A lone tyrosine marks one end of the site considered here, which stretches along a strand to a helix bearing leucines and glutamates. The target is a radical SAM core domain-containing protein from a marine sediment metagenome, and its partner is a 71-residue minibinder.

Target sequence: MPKAAITTDIIVGFPGETEGEFEESYELCRQLGFARVHVFTYSPRRETQAAEMPQPVGDKIKKQRSQKMLALAKESAQNFRQQFLGKIMPVLWEKRSGDGVWSGLTDNYIKVYARSDDDLTNKLLPVKLVEVSDDGVWGRAPKPPRFQSGAGGRMGGG

Starting binder sequence: MKRLRIRLPLPKSLSALGIRVSAGGRTITVPYRRGNDLDATIDVPDDVETVVVELKRKSIPIRFVIHLDDQ

This is the structural model for those sequences.
Amino acid sequence: MPKAAITTDIIVGFPGETEGEFEESYELCRQLGFARVHVFTYSPRRETQAAEMPQPVGDKIKKQRSQKMLALAKESAQNFRQQFLGKIMPVLWEKRSGDGVWSGLTDNYIKVYARSDDDLTNKLLPVKLVEVSDDGVWGRAPKPPRFQSGAGGRMGGG
Amino acid sequence: MKRLRIRLPLPKSLSALGIRVSAGGRTITVPYRRGNDLDATIDVPDDVETVVVELKRKSIPIRFVIHLDDQ
Repeated sequence: MPKAAITTDIIVGFPGETEGEFEESYELCRQLGFARVHVFTYSPRRETQAAEMPQPVGDKIKKQRSQKMLALAKESAQNFRQQFLGKIMPVLWEKRSGDGVWSGLTDNYIKVYARSDDDLTNKLLPVKLVEVSDDGVWGRAPKPPRFQSGAGGRMGGG
Repeated sequence: MKRLRIRLPLPKSLSALGIRVSAGGRTITVPYRRGNDLDATIDVPDDVETVVVELKRKSIPIRFVIHLDDQ
């Protein structure tokens, strides 16, 4: 399945979580190369009926597991996006921040940022992806060809 | 209808009790042996854009979503 974006939600530190179960989740995320791993740290206050489960995970171990999984999630998302650097992809531009930075999405859900003085709202435009950021990729307009297009002659041989 | 083949590496240490694959309102249970990769085929309507995979464990299952590209 080349280029498919895969996403997941992973809970760490749930009651009864063994080191083996945590390692299964970690290794799955490492091997599949998820475009996004959304990490949840278990909280007893959110799950009142679940708070009666035996063998809670201690706060120190929860923190260690959460930090390890969050680091992997960031690394995995950046590695996924890095595969597309240098490529020109269609981007649907959605909104502009107050400092002139536009944001939009590719069809495989990569968030793309670019600076432009033009109004890009709802335009689907080709964008060269140039640099990974924390939550997306910076892009810019591809350069036009240097030589003239539209010459009157037809190229021989098709 | 289109036929999707889902092939994904799985950790050799994964001890799932079962695997479910869902797409386009269809759900199949996938044969799984510890140490094997996921390799499943499912026939779905042409407009399907996502596939959900659920790895059932004794504790909390692992669920992930595959986002299909339009080729």

All structures and binding effects described here are computed predictions, not measurements. At the outset, binder residues 63 to 67 run alongside target residues 5 to 8, with binder His67 touching that tyrosine, Tyr109. Binder Leu55, Arg57, Ile62 and Phe64 face the target helix. Each mutant is built from and compared with the working design, the best binder so far.

Is the A16F+F64M+D69P mutant predicted to be the better binder?

Prediction: Yes, better. Pro69 removes a negative charge near target Asp107, plausibly easing repulsion. Met64 keeps the phenylalanine's contacts with target Leu32 and Phe34 but loses Ile6, Thr8 and Leu28, while position 16 has no steady contact before or after. Binder Ser15 also loses its hydrogen bonds to target Glu24. No single mutation can be credited, and all three enter the working design.

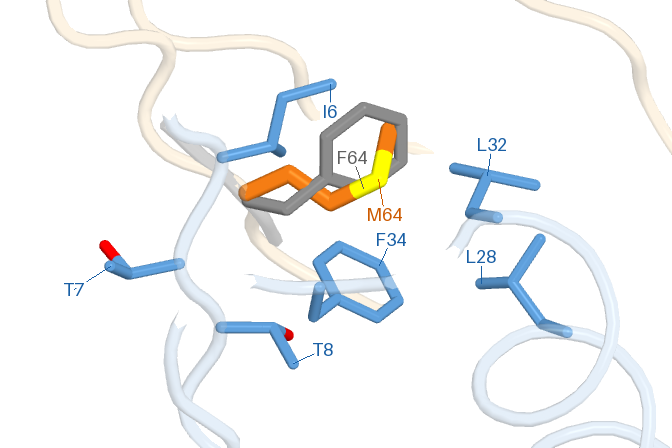
F64M near target Ile6, Leu28, Leu32 and Phe34, with the old side chain gray, the new one orange and target residues blue. Dashes in these pictures mark polar contacts in a single prediction; the text goes by what most predictions agree on, which may be fewer bonds.

Is binding preserved, improved or reduced following L55Y?

Prediction: Greatly reduced. Binder Leu55 rests against target Leu28, and with tyrosine there the binder has no reliable placement. An aromatic ring may be too bulky for this spot.

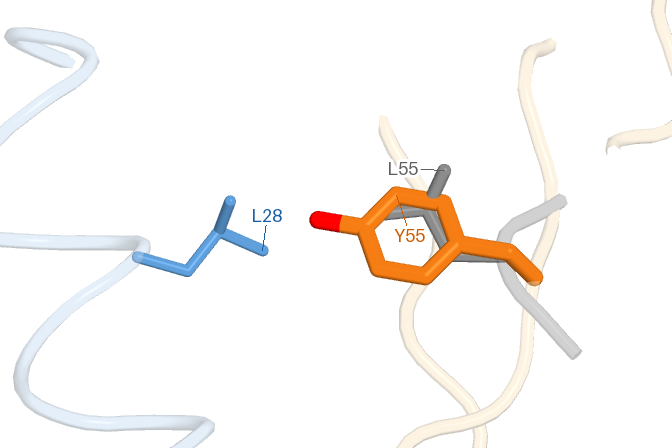
L55Y laid onto the earlier design's pose, beside target Leu28.

Up, down or flat: how does L8V+R57W+I60M affect binding?

Prediction: Far down. Binder Arg57 forms a salt bridge with target Glu24 and a hydrogen bond to the Glu21 backbone. Tryptophan trades both for packing against the helix, probably a poor exchange on an acidic surface. Met60 keeps target Phe14 but loses Ile11, and Val8 gives up a faint contact with target Ile6.

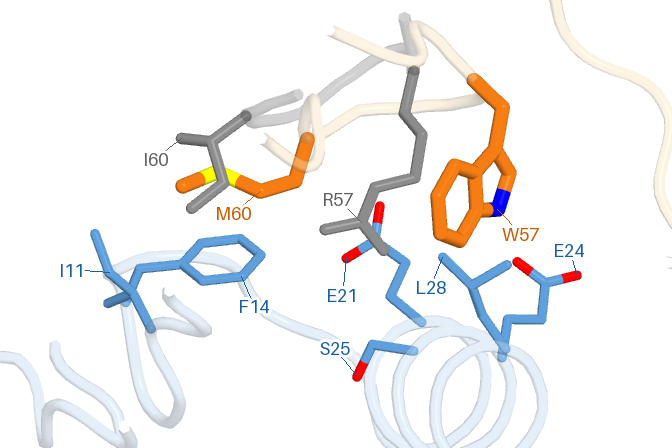
R57W and I60M with target Ile11, Phe14, Glu21, Glu24, Ser25 and Leu28.

Is V65T predicted to make a better binder?

Prediction: No, comparable. Binder position 65 bonds to target Thr7 backbone to backbone, which threonine does just as valine does. The working design keeps valine.

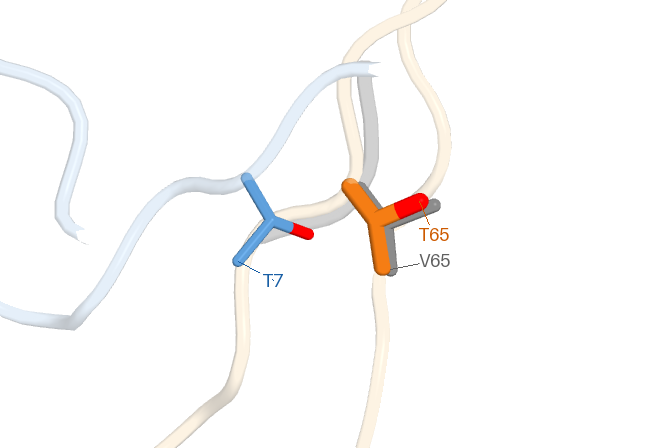
V65T beside target Thr7.

Does S59N+R63E+V65L preserve, improve or reduce binding?

Prediction: Preserved. Asn59 retains the hydrogen bond to target Glu21, though it loses Phe14. Glu63 and Leu65 maintain the backbone bonds to target Thr8 and Thr7, which may explain why even a charge reversal is tolerated. None is adopted.

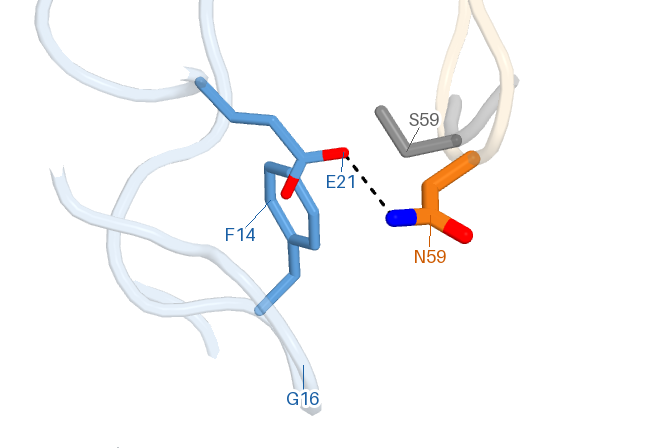
S59N with target Phe14, Gly16 and Glu21.

Does D70R send binding up, down or leave it flat?

Prediction: Up. Binder Asp70 places a negative charge close to target Asp107. Arginine removes that mismatch, pairs its backbone with that of Asp107 and lies against target Tyr109. Elsewhere, binder Arg63 gains a salt bridge to target Asp9. D70R joins the working design.

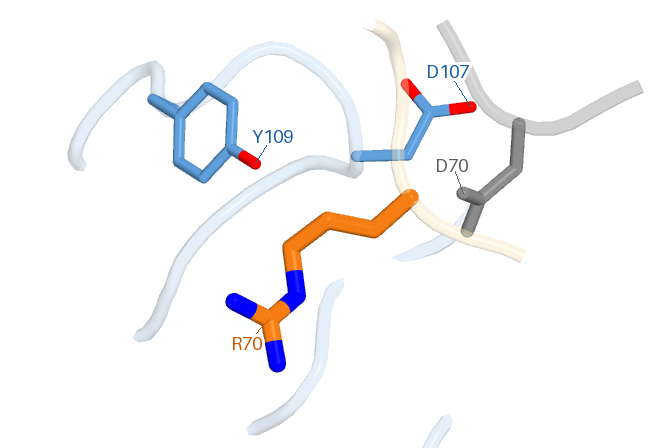
D70R with target Asp107 and Tyr109.

Is P9L+R57Y+I66V+P69V predicted to be the better binder?

Prediction: No, much worse. The mutant finds no dependable pose, so its contacts cannot be read. It replaces binder Arg57 with its polar links to the helix, Pro9 against target Leu32, Ile66 against target Met1 and Ile6, and Pro69 near target Asp107. Losing the arginine is a plausible cause, as is loosening two proline-containing loops.

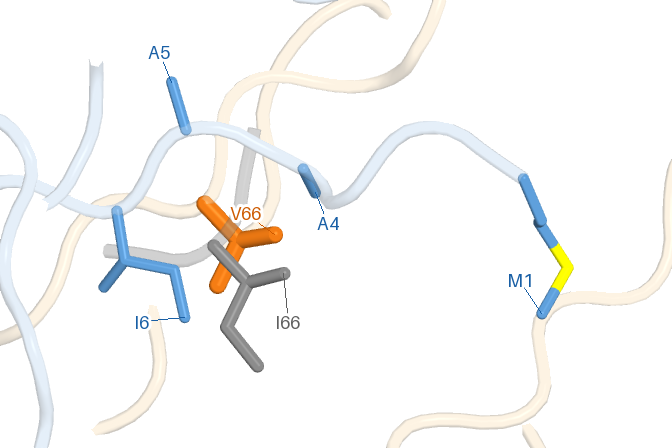
I66V with target Met1, Ala4, Ala5 and Ile6.

Is binding preserved, improved or reduced following L8N+P9N+S59H?

Prediction: Reduced. Asn9 only grazes target Leu32, where proline sat firmly, and Asn8 brushes target Ile6 and Leu32. His59 keeps the serine's contacts with target Phe14 and Glu21. Suspicion therefore falls on the two polar amides beside a hydrophobic patch.

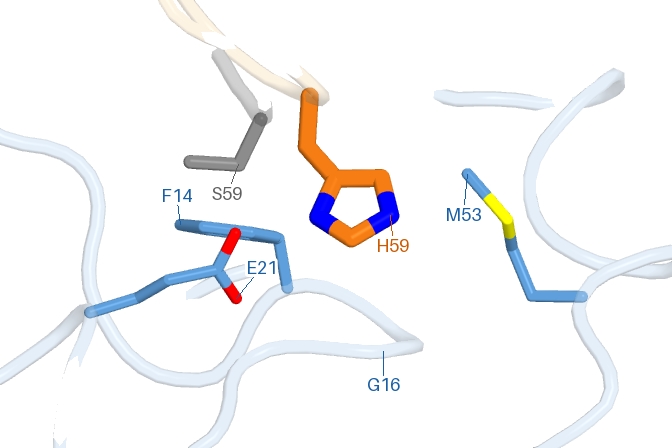
S59H with target Phe14, Gly16, Glu21 and Met53.

Up, down or flat: what does M64I+I66V+H67R+L68F do to binding?

Prediction: Flat. Ile64 exchanges target Leu32 for Ile6 while keeping Phe34, and Val66 still reaches Ile6. Arg67 loses the histidine's hydrogen bond to target Thr7, and Phe68 shifts from target Met1 to Ala4. The backbone bonds to target Ala5 and Tyr109 survive, perhaps cushioning these changes. The working design stands.

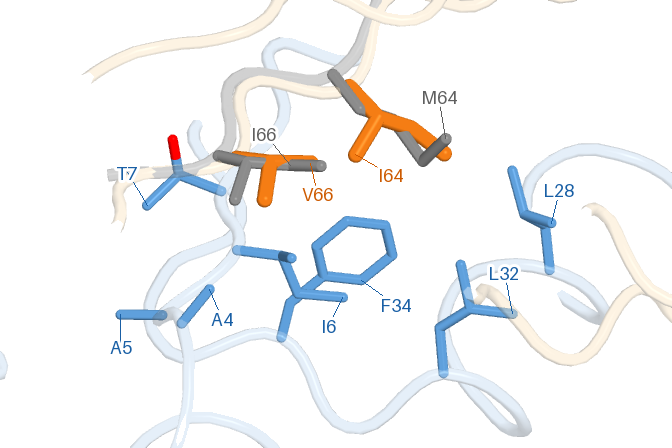
M64I and I66V with target residues including Ile6, Leu32 and Phe34.

Is the I62S+I66V+R70L mutant predicted to bind better?

Prediction: No, much worse. Serine barely reaches target Leu28, which binder Ile62 covered. Leu70 keeps the backbone bond to target Asp107 and the Tyr109 contact, while Val66 keeps target Ile6 but loses Met1. Lost hydrophobic contact at position 62 is a likely contributor, though it is not tested alone.

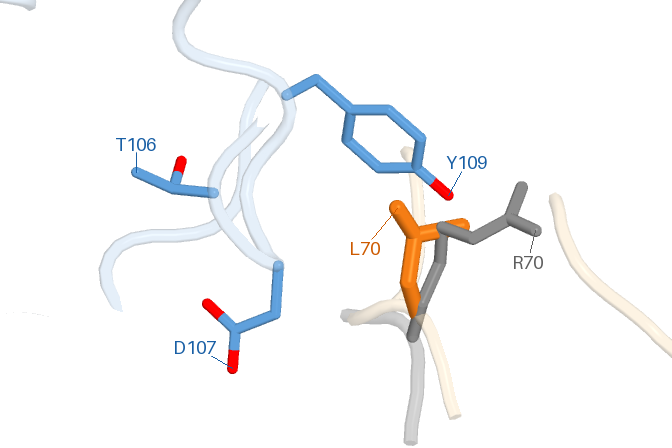
R70L with target Thr106, Asp107 and Tyr109.

Is binding preserved, improved or reduced by S59H alone?

Prediction: Preserved. Like serine, histidine touches target Phe14 and hydrogen-bonds to Glu21, and its extra packing against Glu21 brings no clear gain. This supports the idea that the asparagines caused the drop in L8N+P9N+S59H. Serine stays.

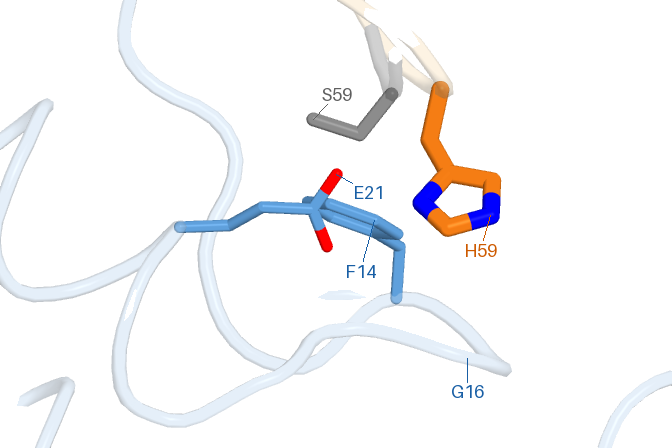
S59H with target Phe14, Gly16 and Glu21.

Up, down or flat: how does L10Y+V65G+I66V affect binding?

Prediction: Down. Gly65 still bonds to target Thr7, but glycine's flexibility may destabilize the strand. Val66 slips off target Met1 and Ile6 and merely brushes Ala4 and Ala5. Binder position 10 has no steady contact with either side chain, so contacts cannot reveal its share.

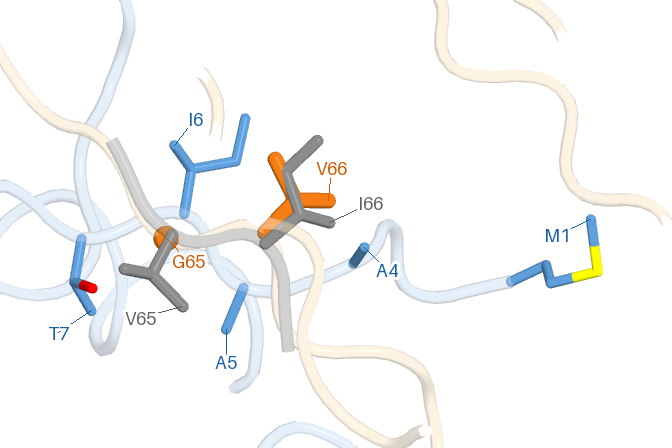
V65G and I66V with target Met1, Ala4, Ala5, Ile6 and Thr7.

Is R57F+M64E+L68F predicted to be the better binder?

Prediction: No, much worse. No convincing complex emerges. Phenylalanine cannot supply binder Arg57's salt bridge, and Glu64 brings a charge to where methionine met target Leu32 and Phe34. Either could be costly, whereas L68F has already appeared in a tolerated combination.

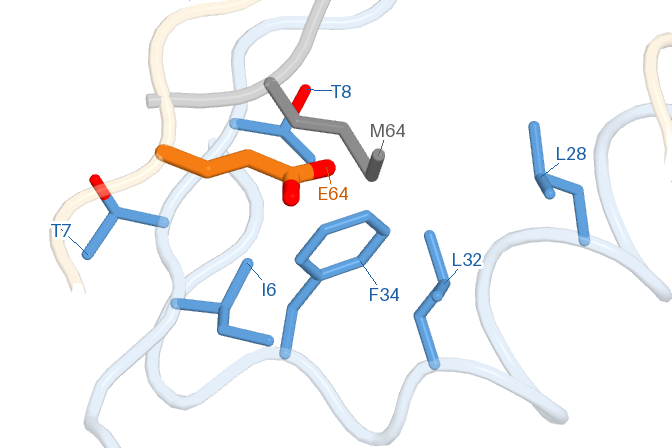
M64E with target residues including Ile6, Leu28, Leu32 and Phe34.

Does P11R+L14K+L55F+I60V preserve, improve or reduce binding?

Prediction: Greatly reduced. Arg11 loses the proline's hold on target Leu28 and Gln31, and Lys14 trades packing against Glu24 and Leu28 for a backbone bond to Glu24. Phe55 still touches target Leu28, and Val60 still touches Ile11 and Phe14. Thinner coverage of Leu28 may be responsible, along with another bulky ring at position 55.

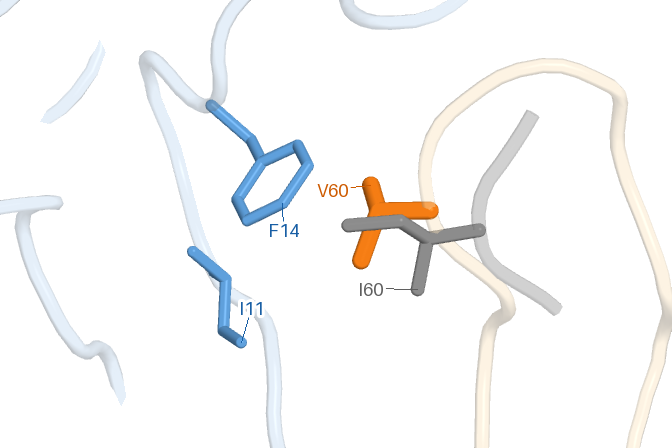
I60V with target Ile11 and Phe14.

Up, down or flat: what does V65T do now that the binder carries Arg70?

Prediction: Flat. The backbone bond to target Thr7 persists. Binder Arg63's salt bridge to target Asp9 and two contacts with target Met1 disappear, suggesting that they contribute little. Valine stays.

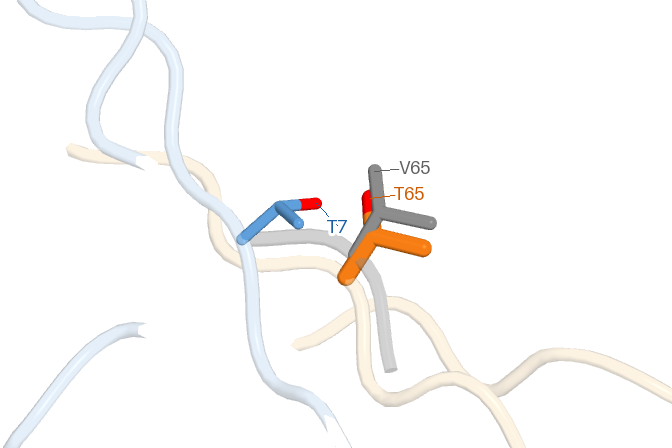
V65T next to target Thr7.

Is the L4F+L8I+V65I+R70W mutant predicted to be the better binder?

Prediction: Yes, better. Trp70 keeps the backbone bond to target Asp107, adds a hydrogen bond to the Thr106 backbone and spreads over Leu92, Thr106, Asp107, Tyr109 and Leu124. Phe4 newly reaches target Met1, Ile8 settles against Leu32, and Ile65 maintains the Thr7 bond. The broad indole ring is the most visible gain, but its effect is not isolated. All four enter the working design.

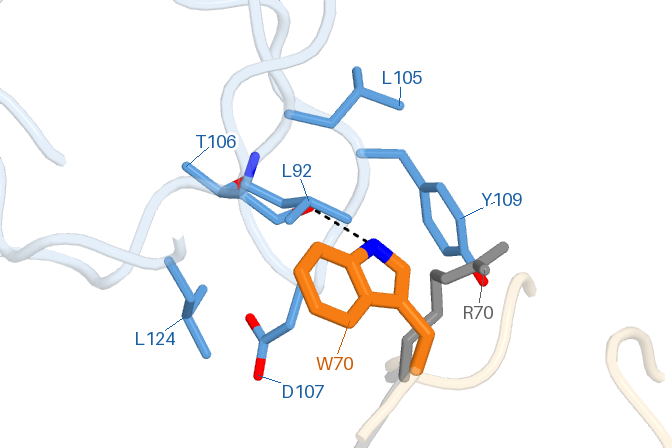
R70W with target Leu92, Leu105, Thr106, Asp107, Tyr109 and Leu124.

Is binding preserved, improved or reduced following P11A+R57N+I62M?

Prediction: Greatly reduced. Ala11 loses the proline's contacts with target Glu27, Leu28, Gln31 and Leu32. Asn57 makes none of the arginine's bonds to target Glu21, Glu24 and Ser25. Met62 keeps target Leu28 and adds Phe34, apparently too little to offset two shortened side chains.

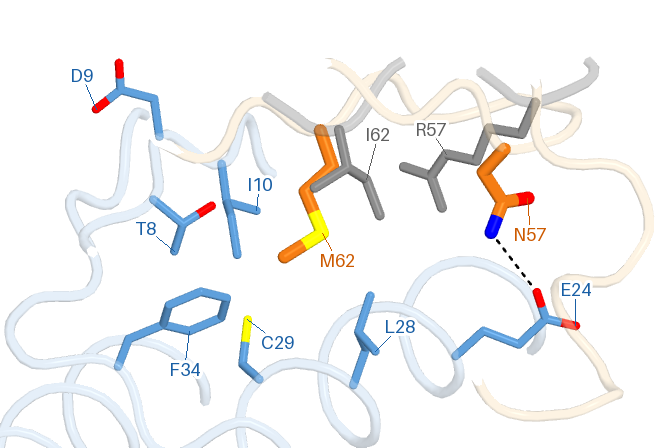
R57N and I62M with target residues including Glu24, Leu28 and Phe34.

Up, down or flat: how does F4K+R57E+M64S+I65F affect binding?

Prediction: Far down. The binder has no trustworthy placement. Glu57 would probably repel target Glu24, and Ser64 offers little to target Leu32 and Phe34. The mutant also replaces binder Phe4, which touched target Met1, and enlarges strand position 65, so the causes cannot be separated.

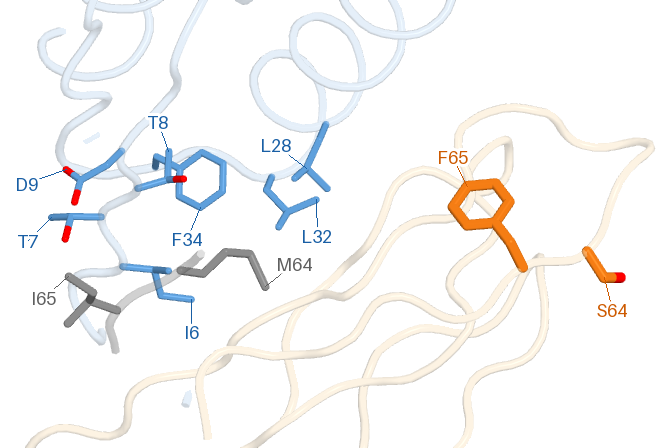
M64S and I65F laid onto the earlier design's pose, near target Ile6, Thr7, Leu32 and Phe34.

The best design overall carries L4F+L8I+A16F+F64M+V65I+D69P+D70W. It is predicted to bind far better than the starting design, with a confidently modelled interface.

Final binder sequence: MKRFRIRIPLPKSLSFLGIRVSAGGRTITVPYRRGNDLDATIDVPDDVETVVVELKRKSIPIRMIIHLPWQ

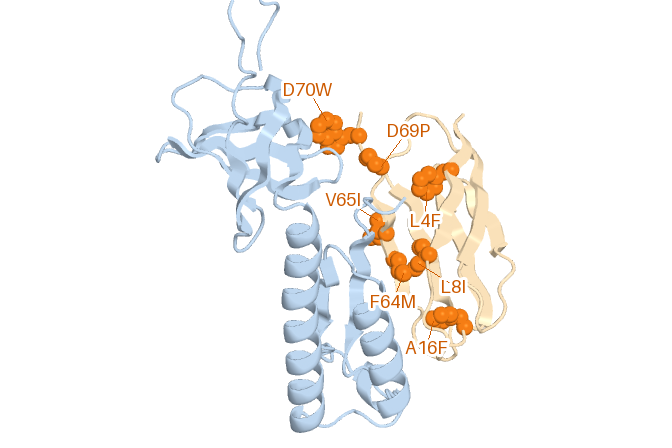
The final complex, with the target pale blue, the binder pale orange and side chains that differ from the start as orange spheres.

Against this target, the predictions favor a binder strand whose positions 63, 65 and 67 make backbone bonds to target Thr8, Thr7 and Ala5. Their side chains have some freedom, although glycine and phenylalanine at 65 appear only in poorer mutants. Binder position 59 accepts several polar residues that can bond to target Glu21.

On the helix, the predictions favor binder Arg57 facing target Glu24. Every mutant replacing it is predicted to bind far worse, though each carries other mutations too. Target Leu28, Leu32 and Phe34 appear to want nonpolar cover from binder Ile8, Pro11, Leu14, Leu55, Ile62 and Met64, with Ile60 against target Phe14. Tyrosine at 55 is disfavored, and charged or small polar residues in this group look risky.

At the tyrosine end, the predictions favor keeping acidic side chains at binder positions 69 and 70 away from target Asp107. Arginine at 70 improves on aspartate, and the best design places a tryptophan there, across target Leu92, Tyr109 and Leu124.